Designing a minibinder against an Azospirillum histidine kinase/HSP90-like ATPase domain

An aspartate sat in the middle of this site, presenting its negative charge from a helix shared with leucine and phenylalanine side chains. The target was a histidine kinase/HSP90-like ATPase domain-containing protein from Azospirillum, and the binder was a 67-residue miniprotein that met it with two helices. All structures and outcomes here were computed, with no affinity measurements behind them.

Target sequence: MDDTVTNRLDLVLRNELSELERLAAAVDEFIERYDLPPGLGFKFNLCFDELITNTVSYGYGDSGPHEIRVRLESDAVEMRAEVEDDAAAFDPFDEAPPPDLTSAVEDRRVGGLGVFLVKKTMDRAIYRREGDRNLVLLAKALA

Starting binder: MSEEEIKKIKKKMMKKQVRRLRRNFRFAELLFLEWMKKDNKEFFKKLFELQKIQHKKRLKKAREKYQ

A model of the two together, with the target as the first chain:
Amino acid sequence: MDDTVTNRLDLVLRNELSELERLAAAVDEFIERYDLPPGLGFKFNLCFDELITNTVSYGYGDSGPHEIRVRLESDAVEMRAEVEDDAAAFDPFDEAPPPDLTSAVEDRRVGGLGVFLVKKTMDRAIYRREGDRNLVLLAKALA
Amino acid sequence: MSEEEIKKIKKKMMKKQVRRLRRNFRFAELLFLEWMKKDNKEFFKKLFELQKIQHKKRLKKAREKYQ
């Protein structure tokens, strides 16, 4: 049997920014439980803040209850995250321009800064639309 | 729930959001310092100035949301 042990944690968040503290705690516990490099925790939490803040702030047309599902995984090679929501279709990696570093700096709503940080921090950052759900996949090597 | 209880809950939520934003900014600062040392110092120095401005806006927005 060629089974690779994959560590896994599933979490369901309400579409509220207060849930990011609960997610951060879960990430810290995951890192400690499976003896992963401590630096990965803050990297994933930084990325979650950028991505989930966008979903909560802009992804829903109503204020009704919606769920954001997060799956954490790790194996001998990498830590991975999967973020799934039922917000309007939005590919954060395709639609965000690079940060504008010129004299137009006053227009700070240029949405590229958060996405740039995710892409610079992660080894892989991939968006997929599956049915009526958005799926964002993140991965960072352990070493 | 009374109006005073709602205000107390909102202030607690605001404090949690501010704490999270400050923690994330601290970690982002460490990444920018590393990138400035090992990659392109001038590019990441300019990018960090944008991050500082965005951080101030995020703090302001969090305080306004829970007033």
């Amino acid at each position: 049997m060629d089974d690779t042990v994959t560590n896994r944690l599933d979490l369901v968040l309400r579409n509220e920014l207060s849930e990011l503290e609960r997610l951060a705690a879960a990430v810290d516990e995951f890192i400690e439980r499976y003896d992963l490099p401590p630096g990965l925790g803050f990297k994933f939490n930084l990325c979650f803040d950028e991505l989930i803040t966008n979903t909560v702030s802009y992804g829903y047309g109503d204020s009704g209850p919606h769920e954001i599902r997060v799956r954490l995984e790790s194996d001998a090679v990498e830590m991975r995250a999967e973020v799934e929501d039922d917000a309007a279709a939005f590919d954060p990696f395709d639609e965000a321009p690079p940060p504008d570093l010129t004299s137009a700096v006053e227009d700070r709503r240029v949405g590229g800064l958060g996405v740039f940080l995710v892409k610079k921090t992660m080894d892989r950052a991939i968006y997929r639309r599956e049915g009526d759900r958005n799926l964002v996949l993140l991965a960072k090597a352990l070493a | 729930m009374s109006e005073e209880e709602i205000k107390k809950i909102k202030k607690k939520m605001m404090k949690k959001q501010v704490r999270r934003l400050r923690r994330n900014f601290r970690f982002a600062e460490l990444l920018f310092l590393e990138w400035m040392k090992k990659d392109n110092k001038e590019f990441f120095k300019k990018l960090f100035e944008l991050q500082k401005i965005q951080h101030k806006k995020r703090l302001k927005k969090a305080r306004e949301k829970y007033q």

The binder's first helix lay along the target's Glu21, Asp28, Phe42, Leu46 and that aspartate, Asp49. Its second covered the target's Leu101, Leu113 and Phe116. Each design below swapped binder residues in the running best, initially the starting binder, and was compared with it.

1. Phenylalanine in place of Arg20, with serine in place of Lys57, was predicted to destabilize the complex severely, leaving no reliable binding pose. Arg20, on the first helix, had lain against the target's Leu20 and Glu21 and formed a salt bridge with Asp49, which phenylalanine cannot do. Lys57 had no lasting contact, so position 20 was the likelier cause, though the swaps were not separated.

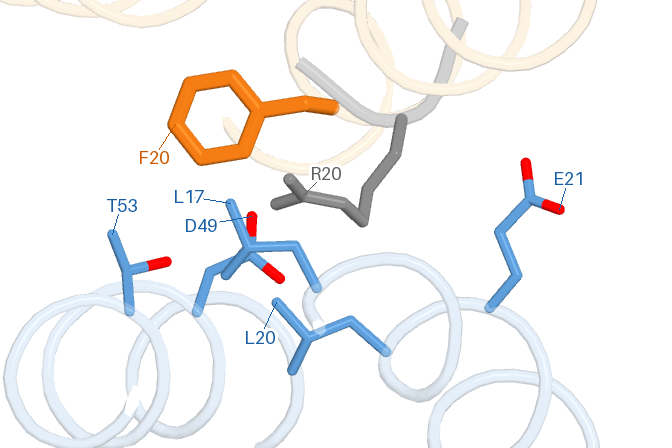
Phenylalanine in place of Arg20, overlaid on the earlier pose near the target's Leu20, Glu21 and Asp49, with the old side chain gray, the new one orange and target residues blue. Each close-up shows one of several predicted models, with close polar atoms joined by dashes; some don't hold up in repeat predictions, and the text doesn't count them.

2. Arginine in place of Lys46 left predicted stability about the same. On the second helix, lysine had only grazed the target's Leu101, while arginine rested against it. That closer contact brought no clear benefit, and the swap was not kept.

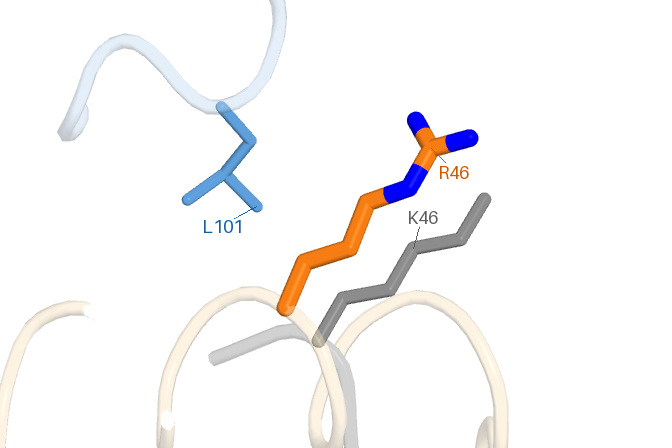
Arginine in place of Lys46, beside the target's Leu101.

3. With tryptophan in place of Leu47, the complex was predicted to be strongly destabilized, and no dependable pose emerged. This second-helix leucine had nestled among the target's Pro99, Leu101, Leu113 and Phe116. Tryptophan is also hydrophobic, but its large, rigid ring probably did not fit there.

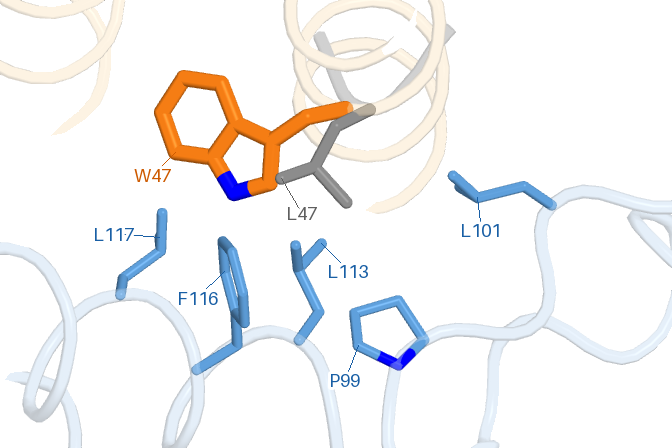
Tryptophan in place of Leu47, overlaid on the earlier pose near the target's Pro99, Leu101, Leu113 and Phe116.

4. Phenylalanine in place of Gln17 and threonine in place of Phe27 were together predicted to destabilize the complex greatly. On the first helix, Gln17 had touched the target's Leu17, and Phe27 its Phe42. The design had no trustworthy pose, so the contacts could not show which swap was responsible.

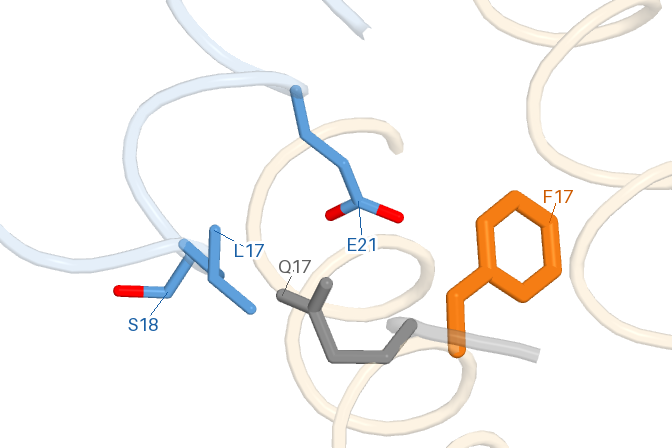
Phenylalanine in place of Gln17, overlaid on the earlier pose near the target's Leu17, Ser18 and Glu21.

5. Alanine in place of Met36, plus arginine in place of Gln54, was predicted to stabilize the complex, and this became the running best. Position 36 made no steady contact before or after. On the second helix, Arg54 kept glutamine's contact with the target's Leu113 and added a salt bridge to its Glu50. The binder's Arg20 also gained a bridge to the target's Glu21, while its Asp39 lost one to Lys120. Arginine's long stem and charged tip plausibly suited a leucine beside an acid, but neither swap was tested alone.

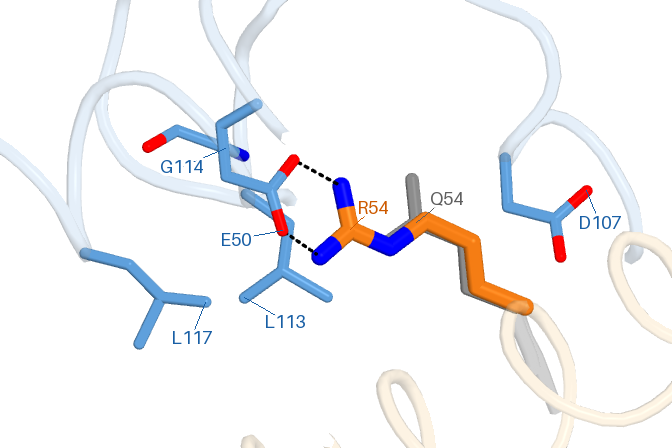
Arginine in place of Gln54, with the target's Glu50 and Leu113.

6. A large predicted destabilization followed from methionine in place of Trp35 and isoleucine in place of Arg58. Trp35, late in the first helix, had covered the target's Leu117 and Lys120, whereas methionine met Phe116. Ile58 touched the target's Thr53 but could not replace arginine's salt bridge to Glu50. The pose shifted, and the binder's Arg23 lost its bridge to the target's Asp28. Losing either the broad ring or the charge could have been responsible.

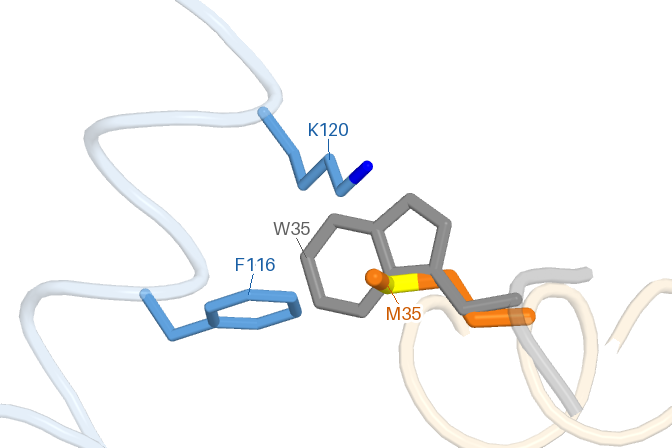
Methionine in place of Trp35, with the old binder overlaid on the new pose near the target's Phe116 and Lys120.

7. Lysine in place of Arg20, with glutamine in place of Leu50, was predicted to destabilize the complex heavily, and no credible pose remained. Arg20 had bridged the target's Glu21 and Asp49, and the binder's Leu50 had leaned on the target's Leu113. Lysine keeps the charge but may not span those acids as arginine's broad tip can. Making position 50 polar could also have contributed.

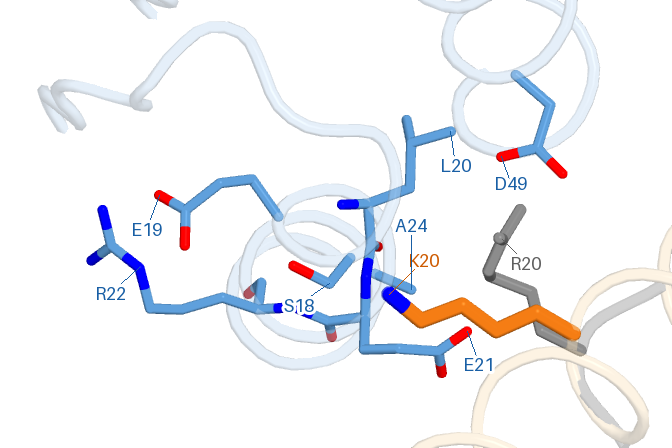
Lysine in place of Arg20, overlaid on the earlier pose near the target's Leu20, Glu21 and Asp49.

8. Glutamine in place of Phe44 and isoleucine in place of Lys46 were predicted to destabilize the complex sharply, again without a reliable pose. These second-helix residues had contacted the target's Phe116 and Leu101, respectively. A polar amide is a poor partner for a phenyl ring, which makes position 44 a reasonable but unconfirmed suspect.

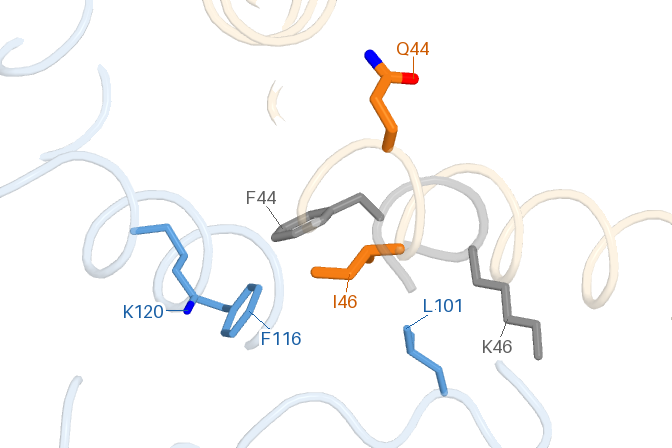
Glutamine in place of Phe44 and isoleucine in place of Lys46, near the target's Leu101, Phe116 and Lys120.

9. Glycine in place of Leu30, combined with arginine in place of Lys46, was predicted to stabilize the complex and gave the new running best. Position 30, on the first helix, had no steady contact in either form, and position 46 stayed against the target's Leu101. The binder's Ala28 picked up the target's Leu46, while its Leu50 moved from Leu113 to Leu101. These small changes did not readily explain the gain, especially as Arg46 alone had been neutral in an earlier background.

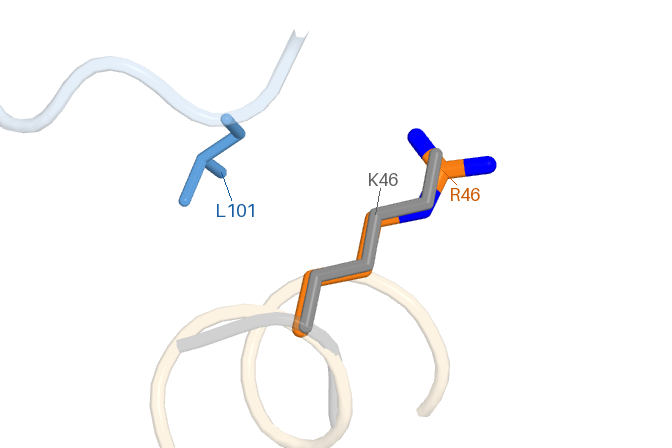
Arginine in place of Lys46, next to the target's Leu101.

10. With lysine in place of Leu47 and asparagine in place of Lys65, the prediction was a destabilized complex. Leu47 had contacted the target's Pro99, Leu113 and Phe116, but lysine only brushed Leu113. The binder's Phe43, Arg46 and Leu50 all lost the target's Leu101 as well. Position 65 gave up just a faint touch on the target's Leu17, so a charge in the hydrophobic cluster was the more plausible problem.

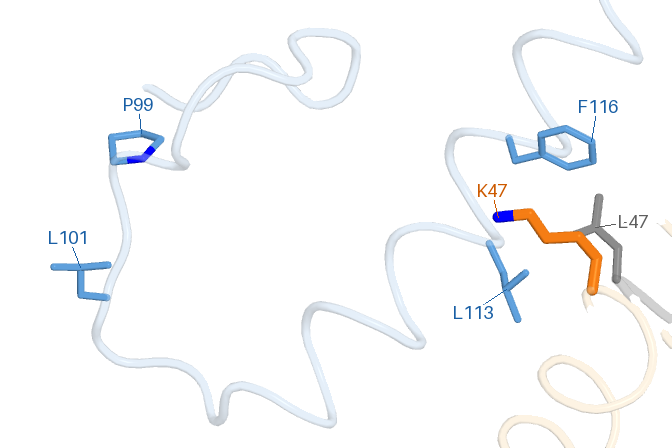
Lysine in place of Leu47, among the target's Pro99, Leu101, Leu113 and Phe116.

11. Glutamate in place of Phe27 was predicted to destabilize the complex greatly. Phenylalanine had lain across the target's Phe42, Lys43 and Leu46, and glutamate kept only Phe42. Nearby, the binder's Arg23 lost the target's Phe42, and its Asn24 lost Leu46. This largely nonpolar patch probably accommodated a carboxylate badly, despite the neighboring lysine.

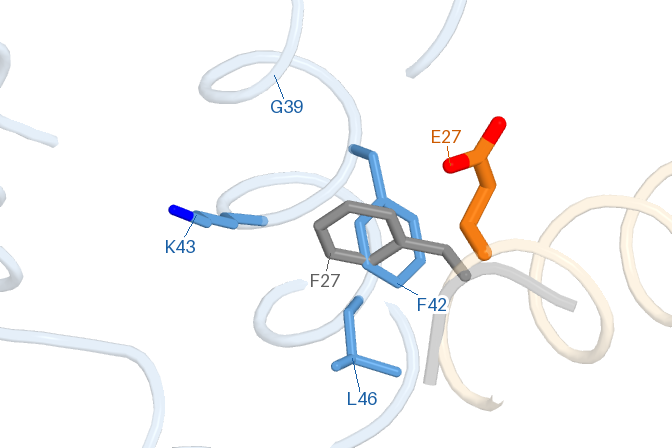
Glutamate in place of Phe27, near the target's Phe42, Lys43 and Leu46.

12. Isoleucine in place of Arg20 and tyrosine in place of Phe44 were predicted to destabilize the complex. Ile20 touched the target's Ser18, Leu20 and Glu21, but the salt bridges from that position vanished. The binder's Arg23 switched from the target's Asp28 to Asp49, perhaps compensating in part. Tyr44 traded contact with the target's Phe116 for a hydrogen bond to Lys120. Either change could have carried the cost.

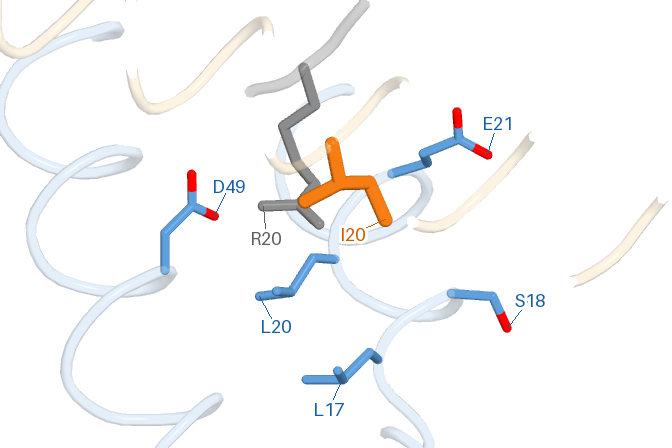
Isoleucine in place of Arg20, with the target's Ser18, Leu20, Glu21 and Asp49.

13. Tryptophan in place of Ala28, with glutamine in place of Glu49, made little difference to predicted stability and was not retained. Alanine had touched only the target's Leu46, while tryptophan also reached Leu117 and hydrogen-bonded to Glu50. Binder position 49 lost a marginal contact with the target's Arg108. Meanwhile, the binder's Arg23 let go of the target's Asp28 and Phe42, which may have offset the ring's gains.

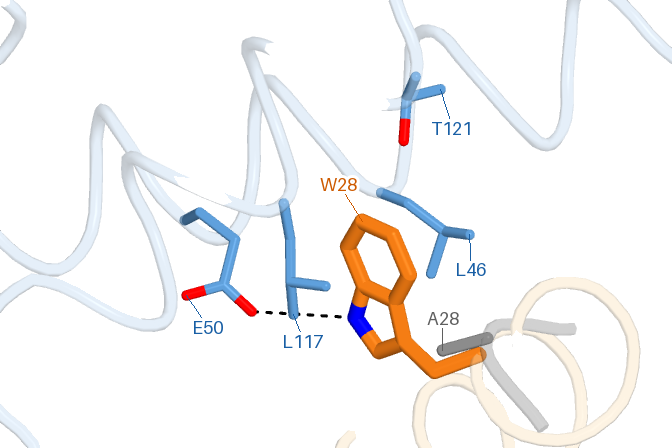
Tryptophan in place of Ala28, near the target's Leu46, Glu50 and Leu117.

14. On its own, asparagine in place of Arg23 was predicted to destabilize the complex severely. This first-helix arginine had formed a salt bridge with the target's Asp28 and rested on Phe42. Asparagine made no lasting contact, presumably because it lacked both the reach and the charge.

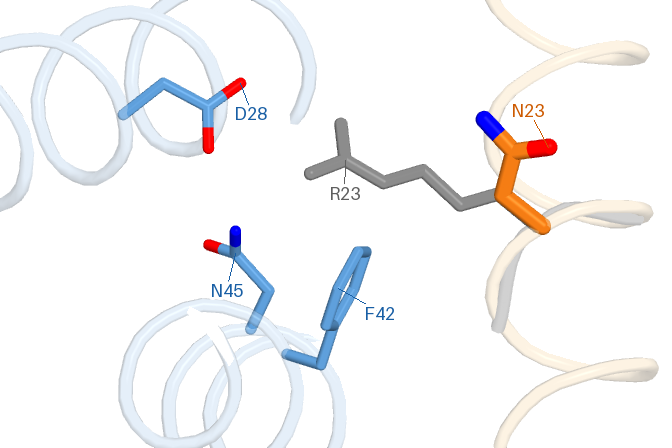
Asparagine in place of Arg23, near the target's Asp28 and Phe42.

15. Threonine in place of Phe27, this time alone, was predicted to stabilize the complex and became the running best. Threonine kept the target's Phe42 and Leu46 but gave up Lys43, and the binder's Leu31 gained contact with the target's Thr121. A small, uncharged side chain may have let the helix settle better while avoiding glutamate's charge penalty. This cast suspicion on Phe17 in design 4, although the backgrounds differed.

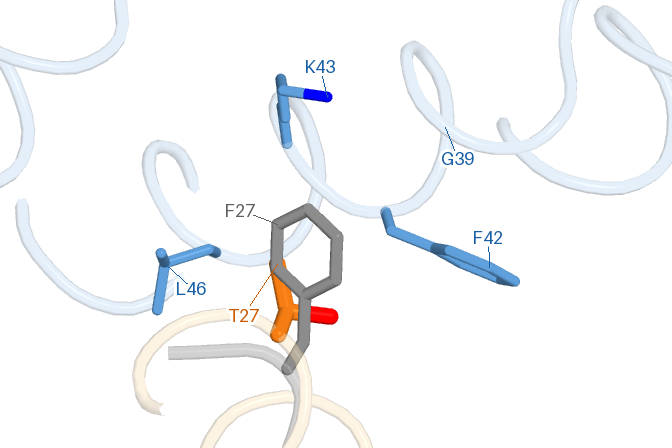
Threonine in place of Phe27, near the target's Phe42, Lys43 and Leu46.

16. Predicted stability hardly moved with glutamate in place of Arg46. In the running best, arginine had hydrogen-bonded to the backbone of the target's Leu101, whereas glutamate made no steady contact. That loop contact therefore seemed dispensable. Arg46 stayed.

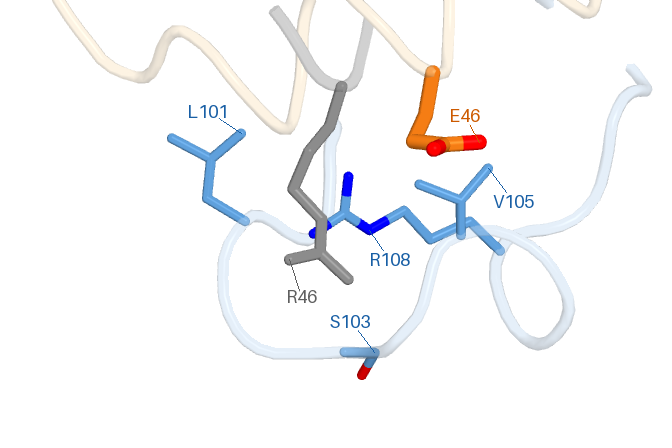
Glutamate in place of Arg46, near the target's Leu101 and Arg108.

17. Methionine in place of Phe44 and valine in place of Gln51 were predicted neither to stabilize nor to destabilize the complex appreciably. Met44 still met the target's Phe116, and Val51 still met Leu113. Nonpolar replacements apparently sufficed at these second-helix positions, but neither was carried forward.

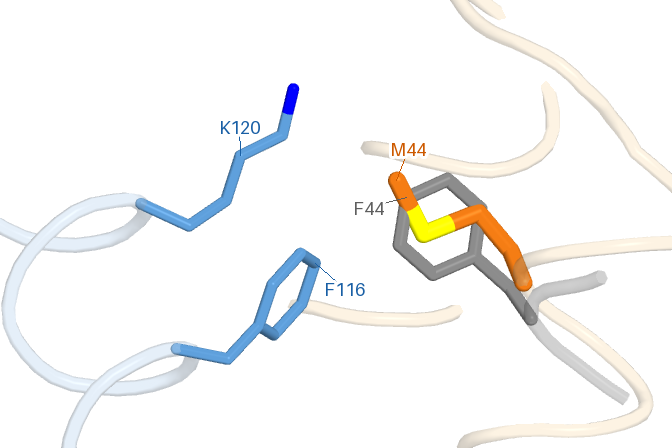
Methionine in place of Phe44, beside the target's Phe116 and Lys120.

18. Arginine in place of Lys57 left the complex about as stable as before in the prediction. Lysine had made no steady contact, while arginine hydrogen-bonded to the backbone of the target's Asp107 and lay against Arg108. Contacts with this possibly flexible loop may have been worth little, and the running best stood.

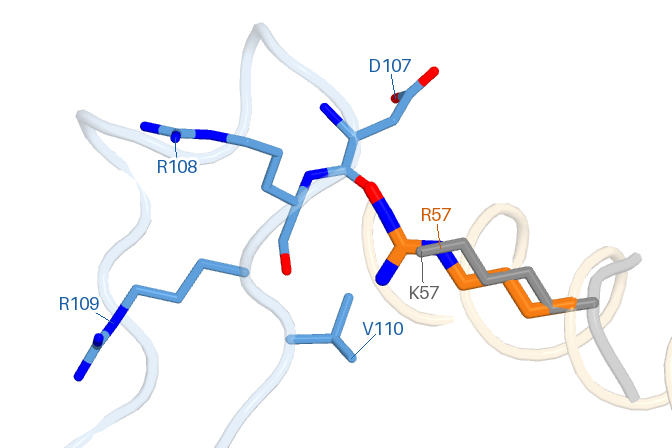
Arginine in place of Lys57, with the target's Asp107 and Arg108.

The best overall was design 15, which carried Thr27, Gly30, Ala36, Arg46 and Arg54. Its interface was modelled with confidence, and its complex was predicted to be far more stable than the starting one.

Final binder: MSEEEIKKIKKKMMKKQVRRLRRNFRTAEGLFLEWAKKDNKEFFKRLFELQKIRHKKRLKKAREKYQ

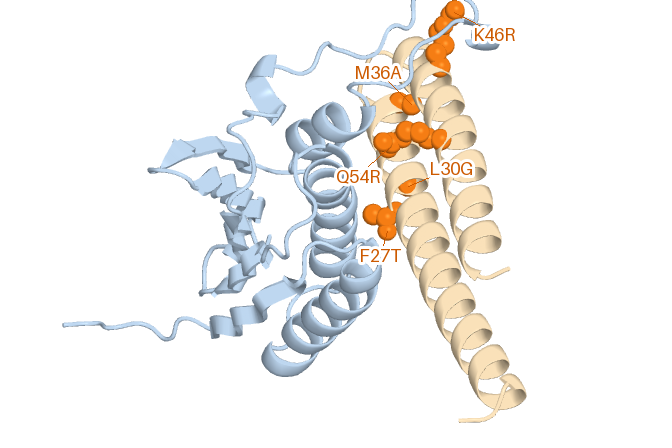
The whole final complex, with the target pale blue, the binder pale orange and side chains that differ from the start as orange spheres.

Against this target, the predictions favored arginines facing the acids. The binder's Arg23 paired with the target's Asp28, Arg20 with Glu21 and Asp49, and Arg54 and Arg58 with Glu50. Only Arg23 was tested in isolation, though every design that replaced Arg20 fared worse. The binder's Asn24, never varied, added a hydrogen bond to the target's Asp49.

On the hydrophobic surfaces, the predictions favored fit over bulk. They preferred leucine at binder position 47, among the target's Pro99, Leu101, Leu113 and Phe116, and small, uncharged threonine at 27, against its Phe42 and Leu46. With less certainty, they supported tryptophan at 35 over the target's Leu117 and Lys120, and phenylalanine or methionine at 44 against its Phe116. They argued against a large ring or a charge at 47, an acid at 27 and a short, neutral residue at 23. Extra loop contacts from positions 46 and 57 brought no clear predicted gain by themselves.